# Fitting a minibinder to a PaREP1 family protein

The target is a PaREP1 family protein, or possibly one domain of it, from an unclassified Vulcanisaeta. The site is mostly helical, mixing hydrophobic and charged side chains, and a 64-residue minibinder lies against it with two helices.

Target sequence: MLSEQVGKPWRDLKAYVEARRAEALAEARLAIRLLVEGYTRNAAGKAFQSFKSLLAALAGERREELRDKIQNIDRVIAYMPTSMIREVGKLLGLEREAAIALALHQYQYNGADPEGVMSIYTSS

Starting binder: MSRREKGKKIMKEYAKELEEYLEELEEESEDDGDDEIEEEDERLLRLLSELFSIFLRYLAKEKR

Here is the predicted structure of the unmutated complex.
Amino acid sequence: MLSEQVGKPWRDLKAYVEARRAEALAEARLAIRLLVEGYTRNAAGKAFQSFKSLLAALAGERREELRDKIQNIDRVIAYMPTSMIREVGKLLGLEREAAIALALHQYQYNGADPEGVMSIYTSS
Amino acid sequence: MSRREKGKKIMKEYAKELEEYLEELEEESEDDGDDEIEEEDERLLRLLSELFSIFLRYLAKEKR
Repeated sequence: MLSEQVGKPWRDLKAYVEARRAEALAEARLAIRLLVEGYTRNAAGKAFQSFKSLLAALAGERREELRDKIQNIDRVIAYMPTSMIREVGKLLGLEREAAIALALHQYQYNGADPEGVMSIYTSS
Repeated sequence: MSRREKGKKIMKEYAKELEEYLEELEEESEDDGDDEIEEEDERLLRLLSELFSIFLRYLAKEKR
């Protein structure tokens, strides 16, 4: 079993970004496989994780641009707290995608909750 | 077939199309190797946009 441990952005930002990109692809691949097999809630969770990893990579690429706008930018890039996803997404021009990702995160826990998930999408 | 079963079937069909797209992405990576960062990011964003679209279509139909 090959396990890739992602280093921290303060050690090597370029390597961190590349690792998070690879992670995003791997998680998207898993989400697609889970959908094909009918595991919709698990697939939603992996789709959320894929977006979160990609967002961390994108934030890392634009670290200098974000450092004056986000407190503790290096920790945000390293951990991408769920509470920061909407704000980082907005700053990177991905606000809609971030909203969808967060809704998928909630769908993972709630299952088919049309009022919760669809209300978020419809309001946006 | 129930409405829920129709929604799952449609979602599985879209997911299989996306699986084929993913295989095409893997072939492009192996051939091109070190694409520019922006090109990789755009491909990943497109992949996720398609994946998100599958969920949006499924959830919209389930609500109907």

All structures and binding effects here are computed, and none has been tested experimentally. Each design mutates the parent sequence, meaning the best binder so far.

## The edges of the interface

Problem: Binder E26, in helix 1, forms a salt bridge with target R29, while E62, in helix 2, grazes target A112. Does E26→P + E62→H damage binding?

Solution: It doesn't; predicted binding is stable, and the parent stays. Neither new residue holds a steady contact, though binder L22 gains target I32. The R29 bridge appears dispensable here.

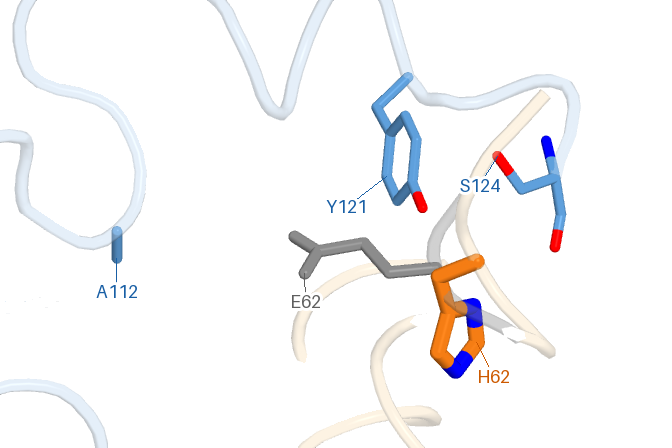
E62→H near target A112, Y121 and S124, with the old side chain gray, the new one orange and target residues blue. Throughout, dashed lines are the polar contacts of just the one model drawn; a bond that most other predictions lack is treated as absent in the text.

Problem: In binder helix 2, L56 rests on target I100 and Y121, and L59 on target Y107. Could you say whether L56→V + L59→I is favourable?

Solution: Yes, strongly favourable in the prediction, and this becomes the parent sequence. V56 keeps I100 and trades Y121 for target M118 and T122, while I59 keeps Y107 and adds M118. Elsewhere, binder F55 gains target A47, and binder K8 hydrogen-bonds to the backbone of target G38. Side chains that branch close to the backbone may seat the helix more snugly, though the credit belongs to the pair.

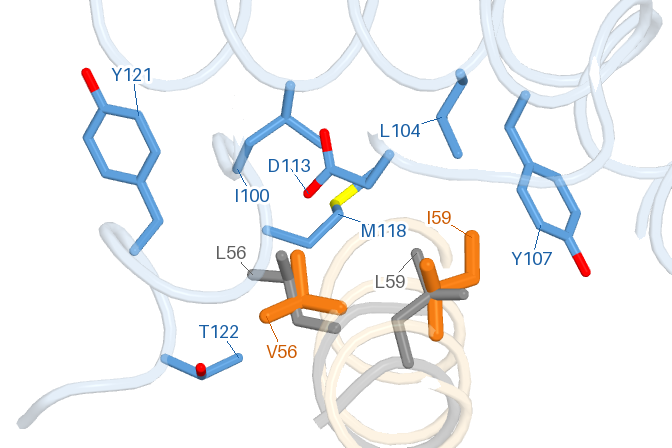
L56→V + L59→I among target I100, Y107, M118, Y121 and T122.

## Helix 1 and the neighbouring hydrophobic patch

Problem: Binder E19 lies against target I32 and pairs with target R33; binder L25 only brushes the target's own L25. Would E19→R + L25→M be preferred over the parent?

Solution: No, the parent is predicted to bind better. R19 touches target I32 and V36, and M25 remains marginal. The R33 bridge and binder K8's hydrogen bond disappear. Placing a positive charge beside R33 is a plausible cost.

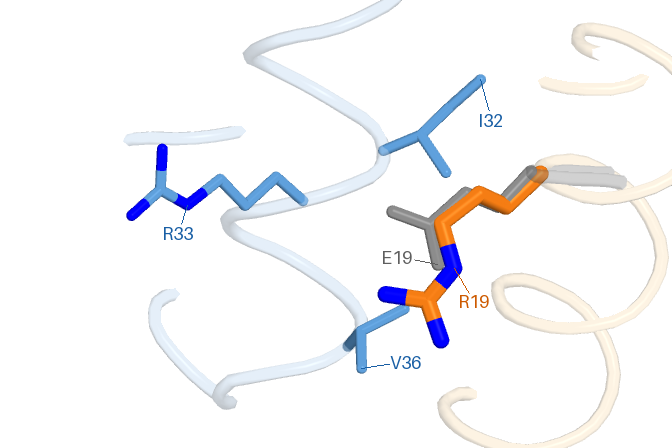
E19→R beside target I32, R33 and V36.

Problem: Binder E19 pairs with target R33, and binder E26 pairs with target R29 while touching target L25. How should E19→R + E26→L rank against the parent?

Solution: Far below it, with no reliable bound pose predicted. Removing both acids may leave the target's neighbouring arginines without partners.

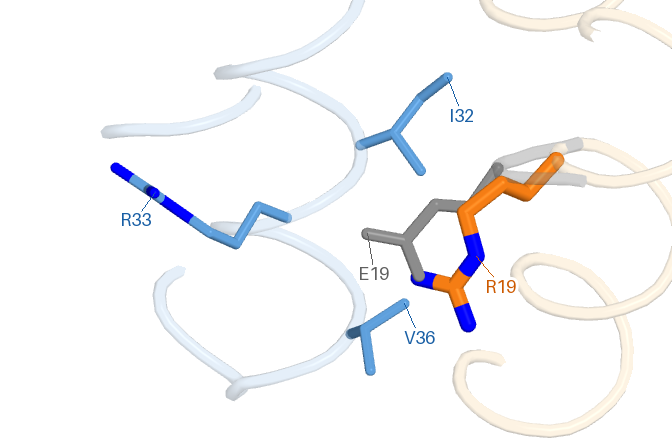
E19→R with target I32, R33 and V36.

Problem: In helix 2, binder I37 skims target R21 and E61, while F55 nestles among target L35, T40, A43, A44, A47 and L104. Can I37→Y + F55→A be regarded as beneficial?

Solution: No, it is predicted to be highly detrimental, and the binder's placement becomes uncertain. Alanine probably leaves the ring's space empty, although the tyrosine may also contribute.

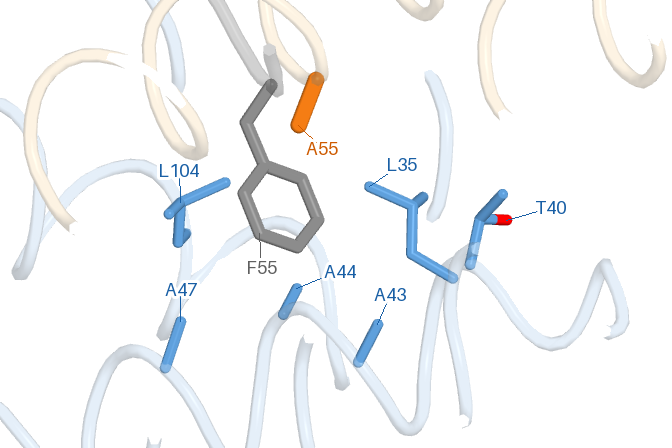
F55→A amid target L35, T40, A43, A44, A47 and L104.

Problem: Binder E26 meets target L25 and R29, and binder Y58, in helix 2, leans on target T40. Is E26→M + Y58→R bad news for binding?

Solution: Yes, predicted binding suffers badly, with no convincing pose. Since an earlier design tolerates losing E26, suspicion falls more on exchanging an aromatic ring for a flexible, charged arginine.

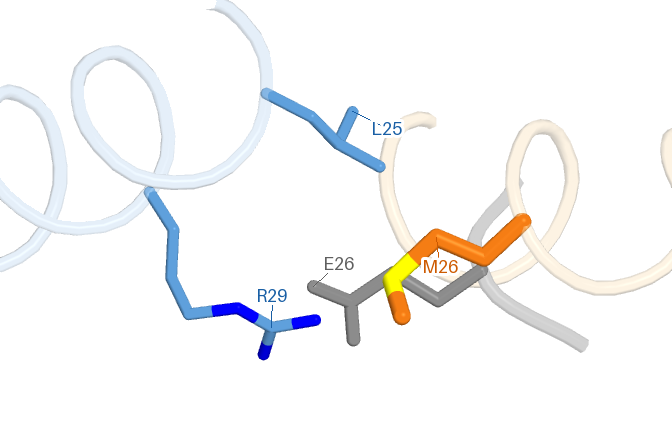
E26→M next to target L25 and R29.

Problem: Binder A15, in helix 1, sits against target L35 and V36, and binder E40, in helix 2, pairs with target R21. Does A15→Y + E40→Q damage binding?

Solution: It does; predicted binding drops sharply. Y15 touches target I32 and V36 but not L35, and Q40 hardly reaches R21. Binder K8 loses target G38, and binder E19 loses I32, suggesting that the bulky ring displaces helix 1.

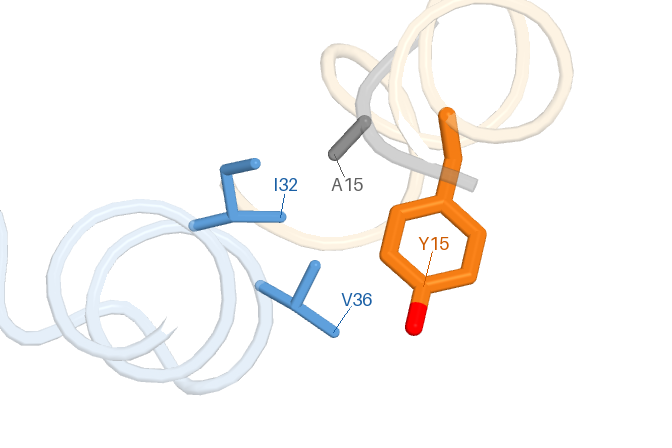
A15→Y near target I32 and V36, with the old binder laid onto the new pose.

## The pocket around binder F52 and the flanking contacts

Problem: Binder F52, in helix 2, sits among target A47, F51, E97, I100, A101 and L104, while binder Y58 touches target T40. Is F52→M + Y58→R a favourable change?

Solution: No, it is predicted to be very unfavourable, and no dependable pose emerges. Two aromatic rings go at once, probably costing hydrophobic packing.

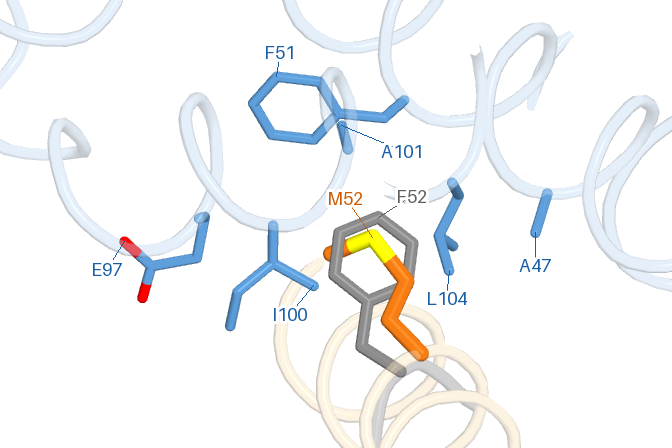
F52→M among target A47, F51, E97, I100, A101 and L104.

Problem: In helix 1, binder K12 grazes target L35 through G38, and binder E26 contacts target L25 and R29. Would K12→I + E26→Y be preferred over the parent?

Solution: No, the parent is expected to bind better. I12 settles on target V36, and Y26 keeps L25 without the salt bridge. That bridge seems dispensable in an earlier design, so the contacts don't fully explain the drop.

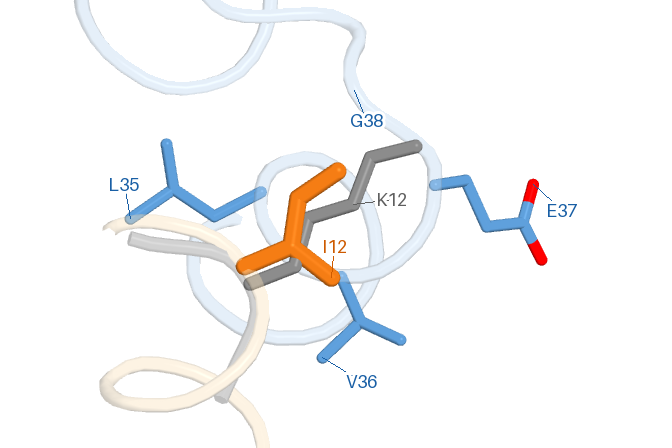
K12→I alongside target L35, V36, E37 and G38.

Problem: Binder E27, in helix 1, has no lasting target contact, whereas F52 occupies the pocket beside target A47 and F51. How should E27→K + F52→M rank?

Solution: Far below the parent in predicted binding. K27 makes no steady contact either, and M52 keeps most pocket neighbours but loses A47. Binder M11 gains target T40, but binder L48 loses target L54 and binder K8 loses target G38. Flexible methionine probably fills the pocket less well than a flat ring, though the charge reversal could also matter.

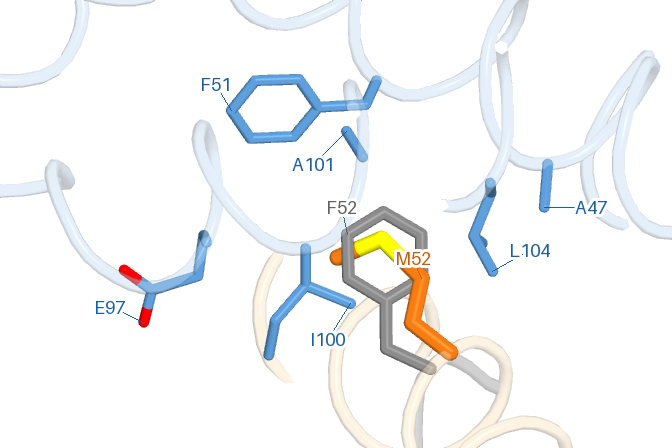
F52→M in the pocket of target A47, F51, E97, I100, A101 and L104.

Problem: In helix 2, binder E40 pairs with target R21, and binder L51 rests on target A47. Can E40→D + L51→M be regarded as beneficial?

Solution: No, the prediction is heavily detrimental, with no trustworthy pose. Both swaps look conservative, but aspartate has less reach and methionine a different shape. Either could disturb the fit.

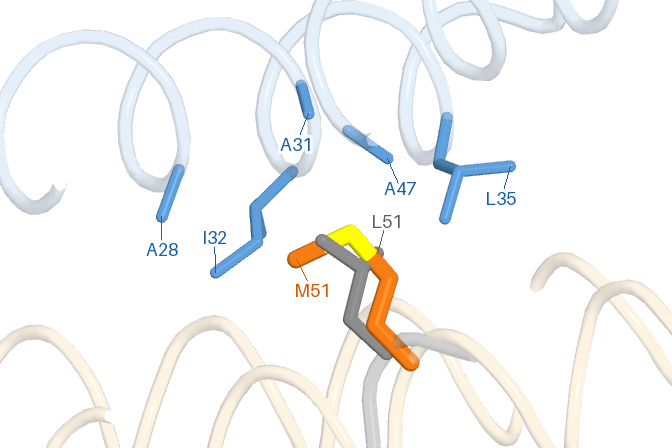
L51→M near target A28, A31, I32, L35 and A47.

Problem: Binder E19 and E26 form helix 1's salt bridges to target R33 and R29. Is E19→D + E26→G bad news?

Solution: Yes, modelled binding falls steeply and the pose is unresolved. Aspartate and glycine both favour helices less than glutamate does, so helix 1 may loosen as well as lose reach.

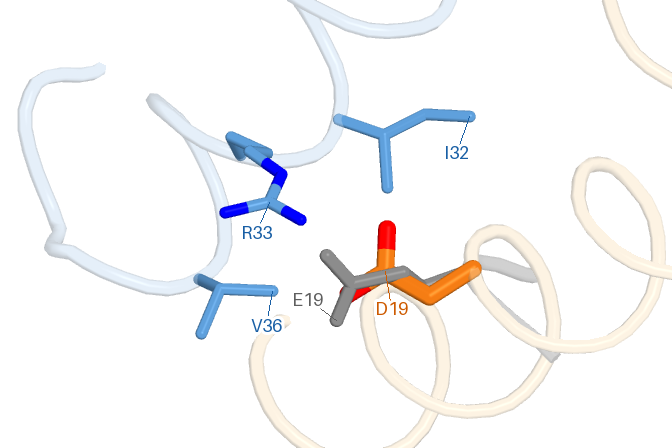
E19→D by target I32, R33 and V36, with the variant laid onto the earlier design's pose.

## The binding face of helix 2

Problem: Binder L44 touches target R21, L25 and L54, while binder F55 spans the patch between target L35 and L104. Does L44→Y + F55→I damage binding?

Solution: It does, severely, in the prediction, and no clear pose remains. Tyrosine may crowd one spot while isoleucine underfills the other.

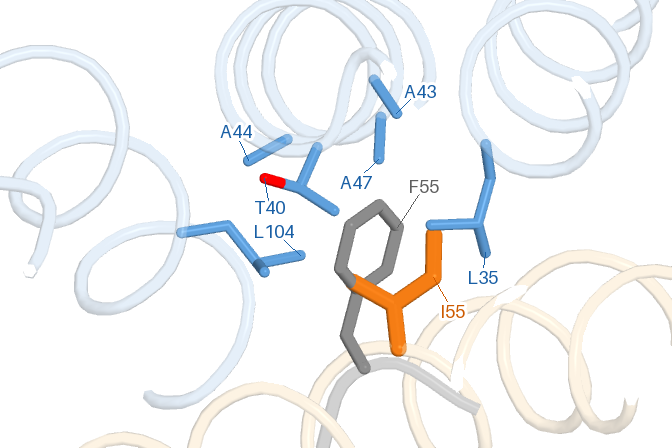
F55→I among target L35, T40, A43, A44, A47 and L104.

Problem: Binder F55 lies over target A43, A44 and A47, and in this parent, binder E62 hydrogen-bonds to target Y107. Is F55→Y + E62→D favourable?

Solution: No, it is predicted to be deeply unfavourable, without a credible pose. The added hydroxyl may not suit a largely nonpolar patch, and the shorter acid may miss Y107.

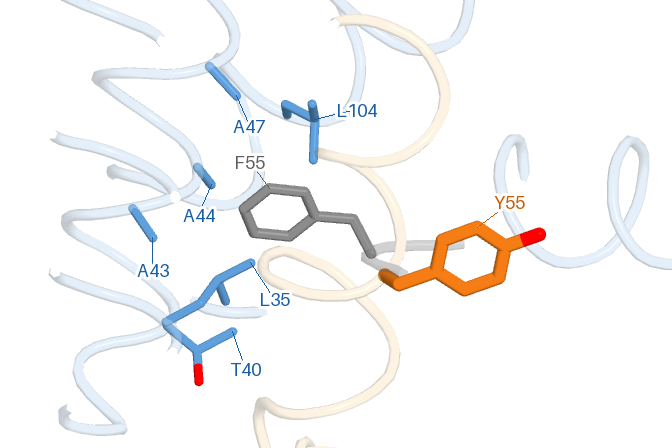
F55→Y against target L35, A43, A44, A47 and L104, with the variant laid onto the earlier design's pose.

Problem: Binder L22, in helix 1, touches target L25 and R29, and binder F55 covers the alanine-rich patch. Would L22→Q + F55→L be preferred?

Solution: No, the parent is predicted to bind better. Q22 keeps the same neighbours, while L55 holds target L35, A43 and L104 but loses T40, A44 and A47. Helix 1's contacts shift toward target I32 and V36, and binder K8 lets go of target G38. Leucine seems too small to replace the ring.

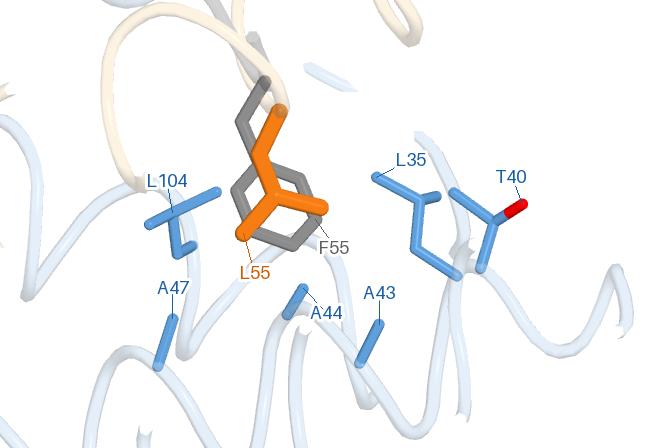
F55→L beside target L35, T40, A43, A44, A47 and L104.

Problem: Binder D41 pairs with target R21, touches target L58 and sits near the like-charged target E61; binder F55 covers the alanine-rich patch. How should D41→H + F55→L rank?

Solution: Far below the parent, by prediction. H41 touches the same residues without the salt bridge, and L55 again covers less ground. Binder L44 loses R21, and binder K8 loses target G38. The broken bridge may compound the poorer packing.

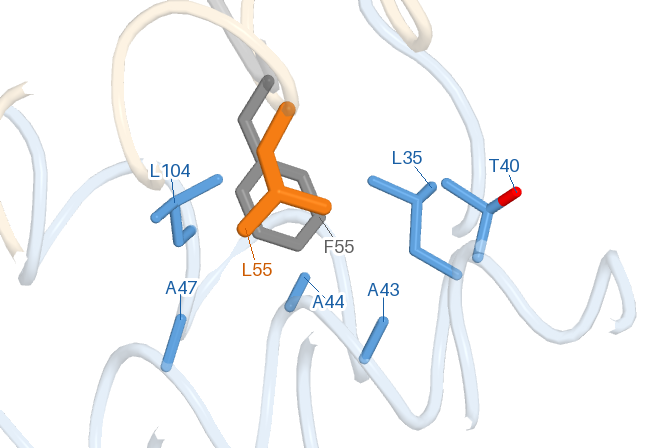
F55→L with target L35, T40, A43, A44, A47 and L104.

Problem: Binder F52 fills the pocket by target F51 and I100, and binder I59 lies on target Y107 and M118. Can F52→I + I59→E be regarded as beneficial?

Solution: No, it is predicted to be very detrimental, leaving the pose in doubt. Shrinking the ring and putting a charge on a hydrophobic surface could both be costly.

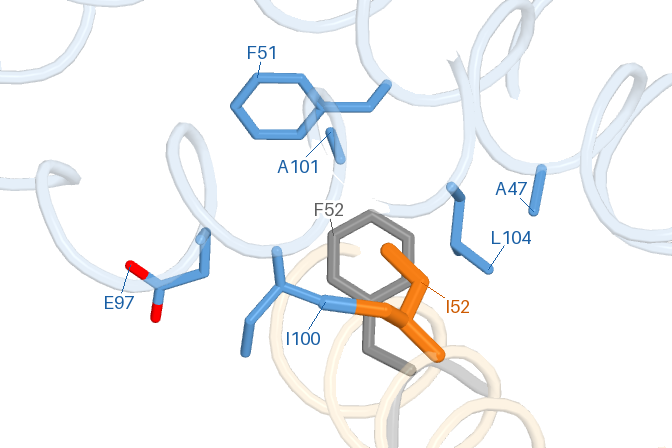
F52→I among target A47, F51, E97, I100, A101 and L104.

Problem: Near the turn between the helices, binder D32 has no steady target contact, and binder I37 skims target R21 and E61. Is D32→F + I37→P bad news?

Solution: No, good news: predicted binding rises, and this becomes the parent sequence. F32 makes no steady contact, and P37 stays peripheral. Binder E40 even loses its bridge to R21, and binder F55 loses target T40, so contacts don't explain the gain. Proline may help define the start of helix 2.

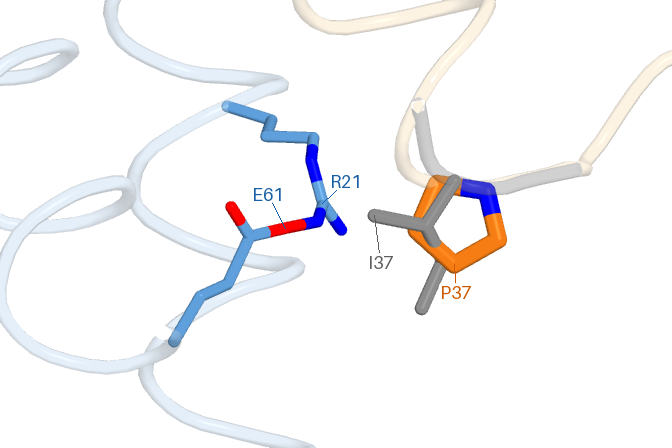
I37→P near target R21 and E61.

## What this target wants

The best design carries D32→F + I37→P + L56→V + L59→I. It has a confidently modelled interface and is predicted to bind far better than the start.

Final binder: MSRREKGKKIMKEYAKELEEYLEELEEESEDFGDDEPEEEDERLLRLLSELFSIFVRYIAKEKR

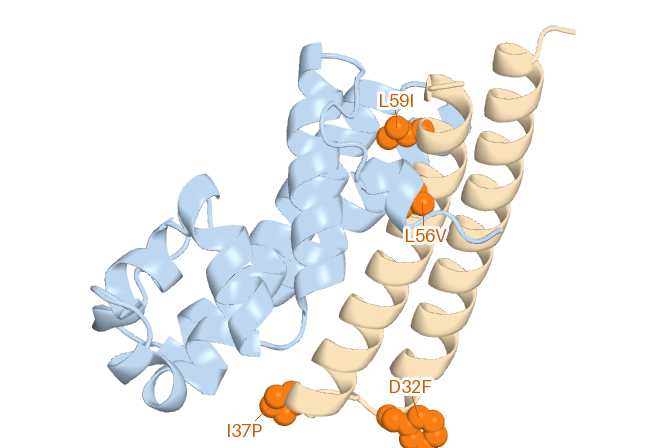
The final complex, with the target pale blue, the binder pale orange and side chains that differ from the start as orange spheres.

The predictions favor a hydrophobic face on binder helix 2. Phenylalanines at 52 and 55 fill the surface around target A47 and L104, while V56 and I59 meet target I100, Y107 and M118. Leucines at binder 44, 45, 48 and 51 extend that face, and Y58 flanks it.

Around this core, the models favor a small residue at binder 15, and acids at 19 and 41 facing target R33 and R21. Binder K8 reaches the backbone of target G38, and binder E62 reaches target Y107. The salt bridges from binder 26 and 40 appear more negotiable.

Mutations come in pairs, so individual preferences remain inferences. Still, the predictions argue against replacing either core phenylalanine, adding bulk at binder 15, placing arginine at 19 or 58, or putting an acid at 59.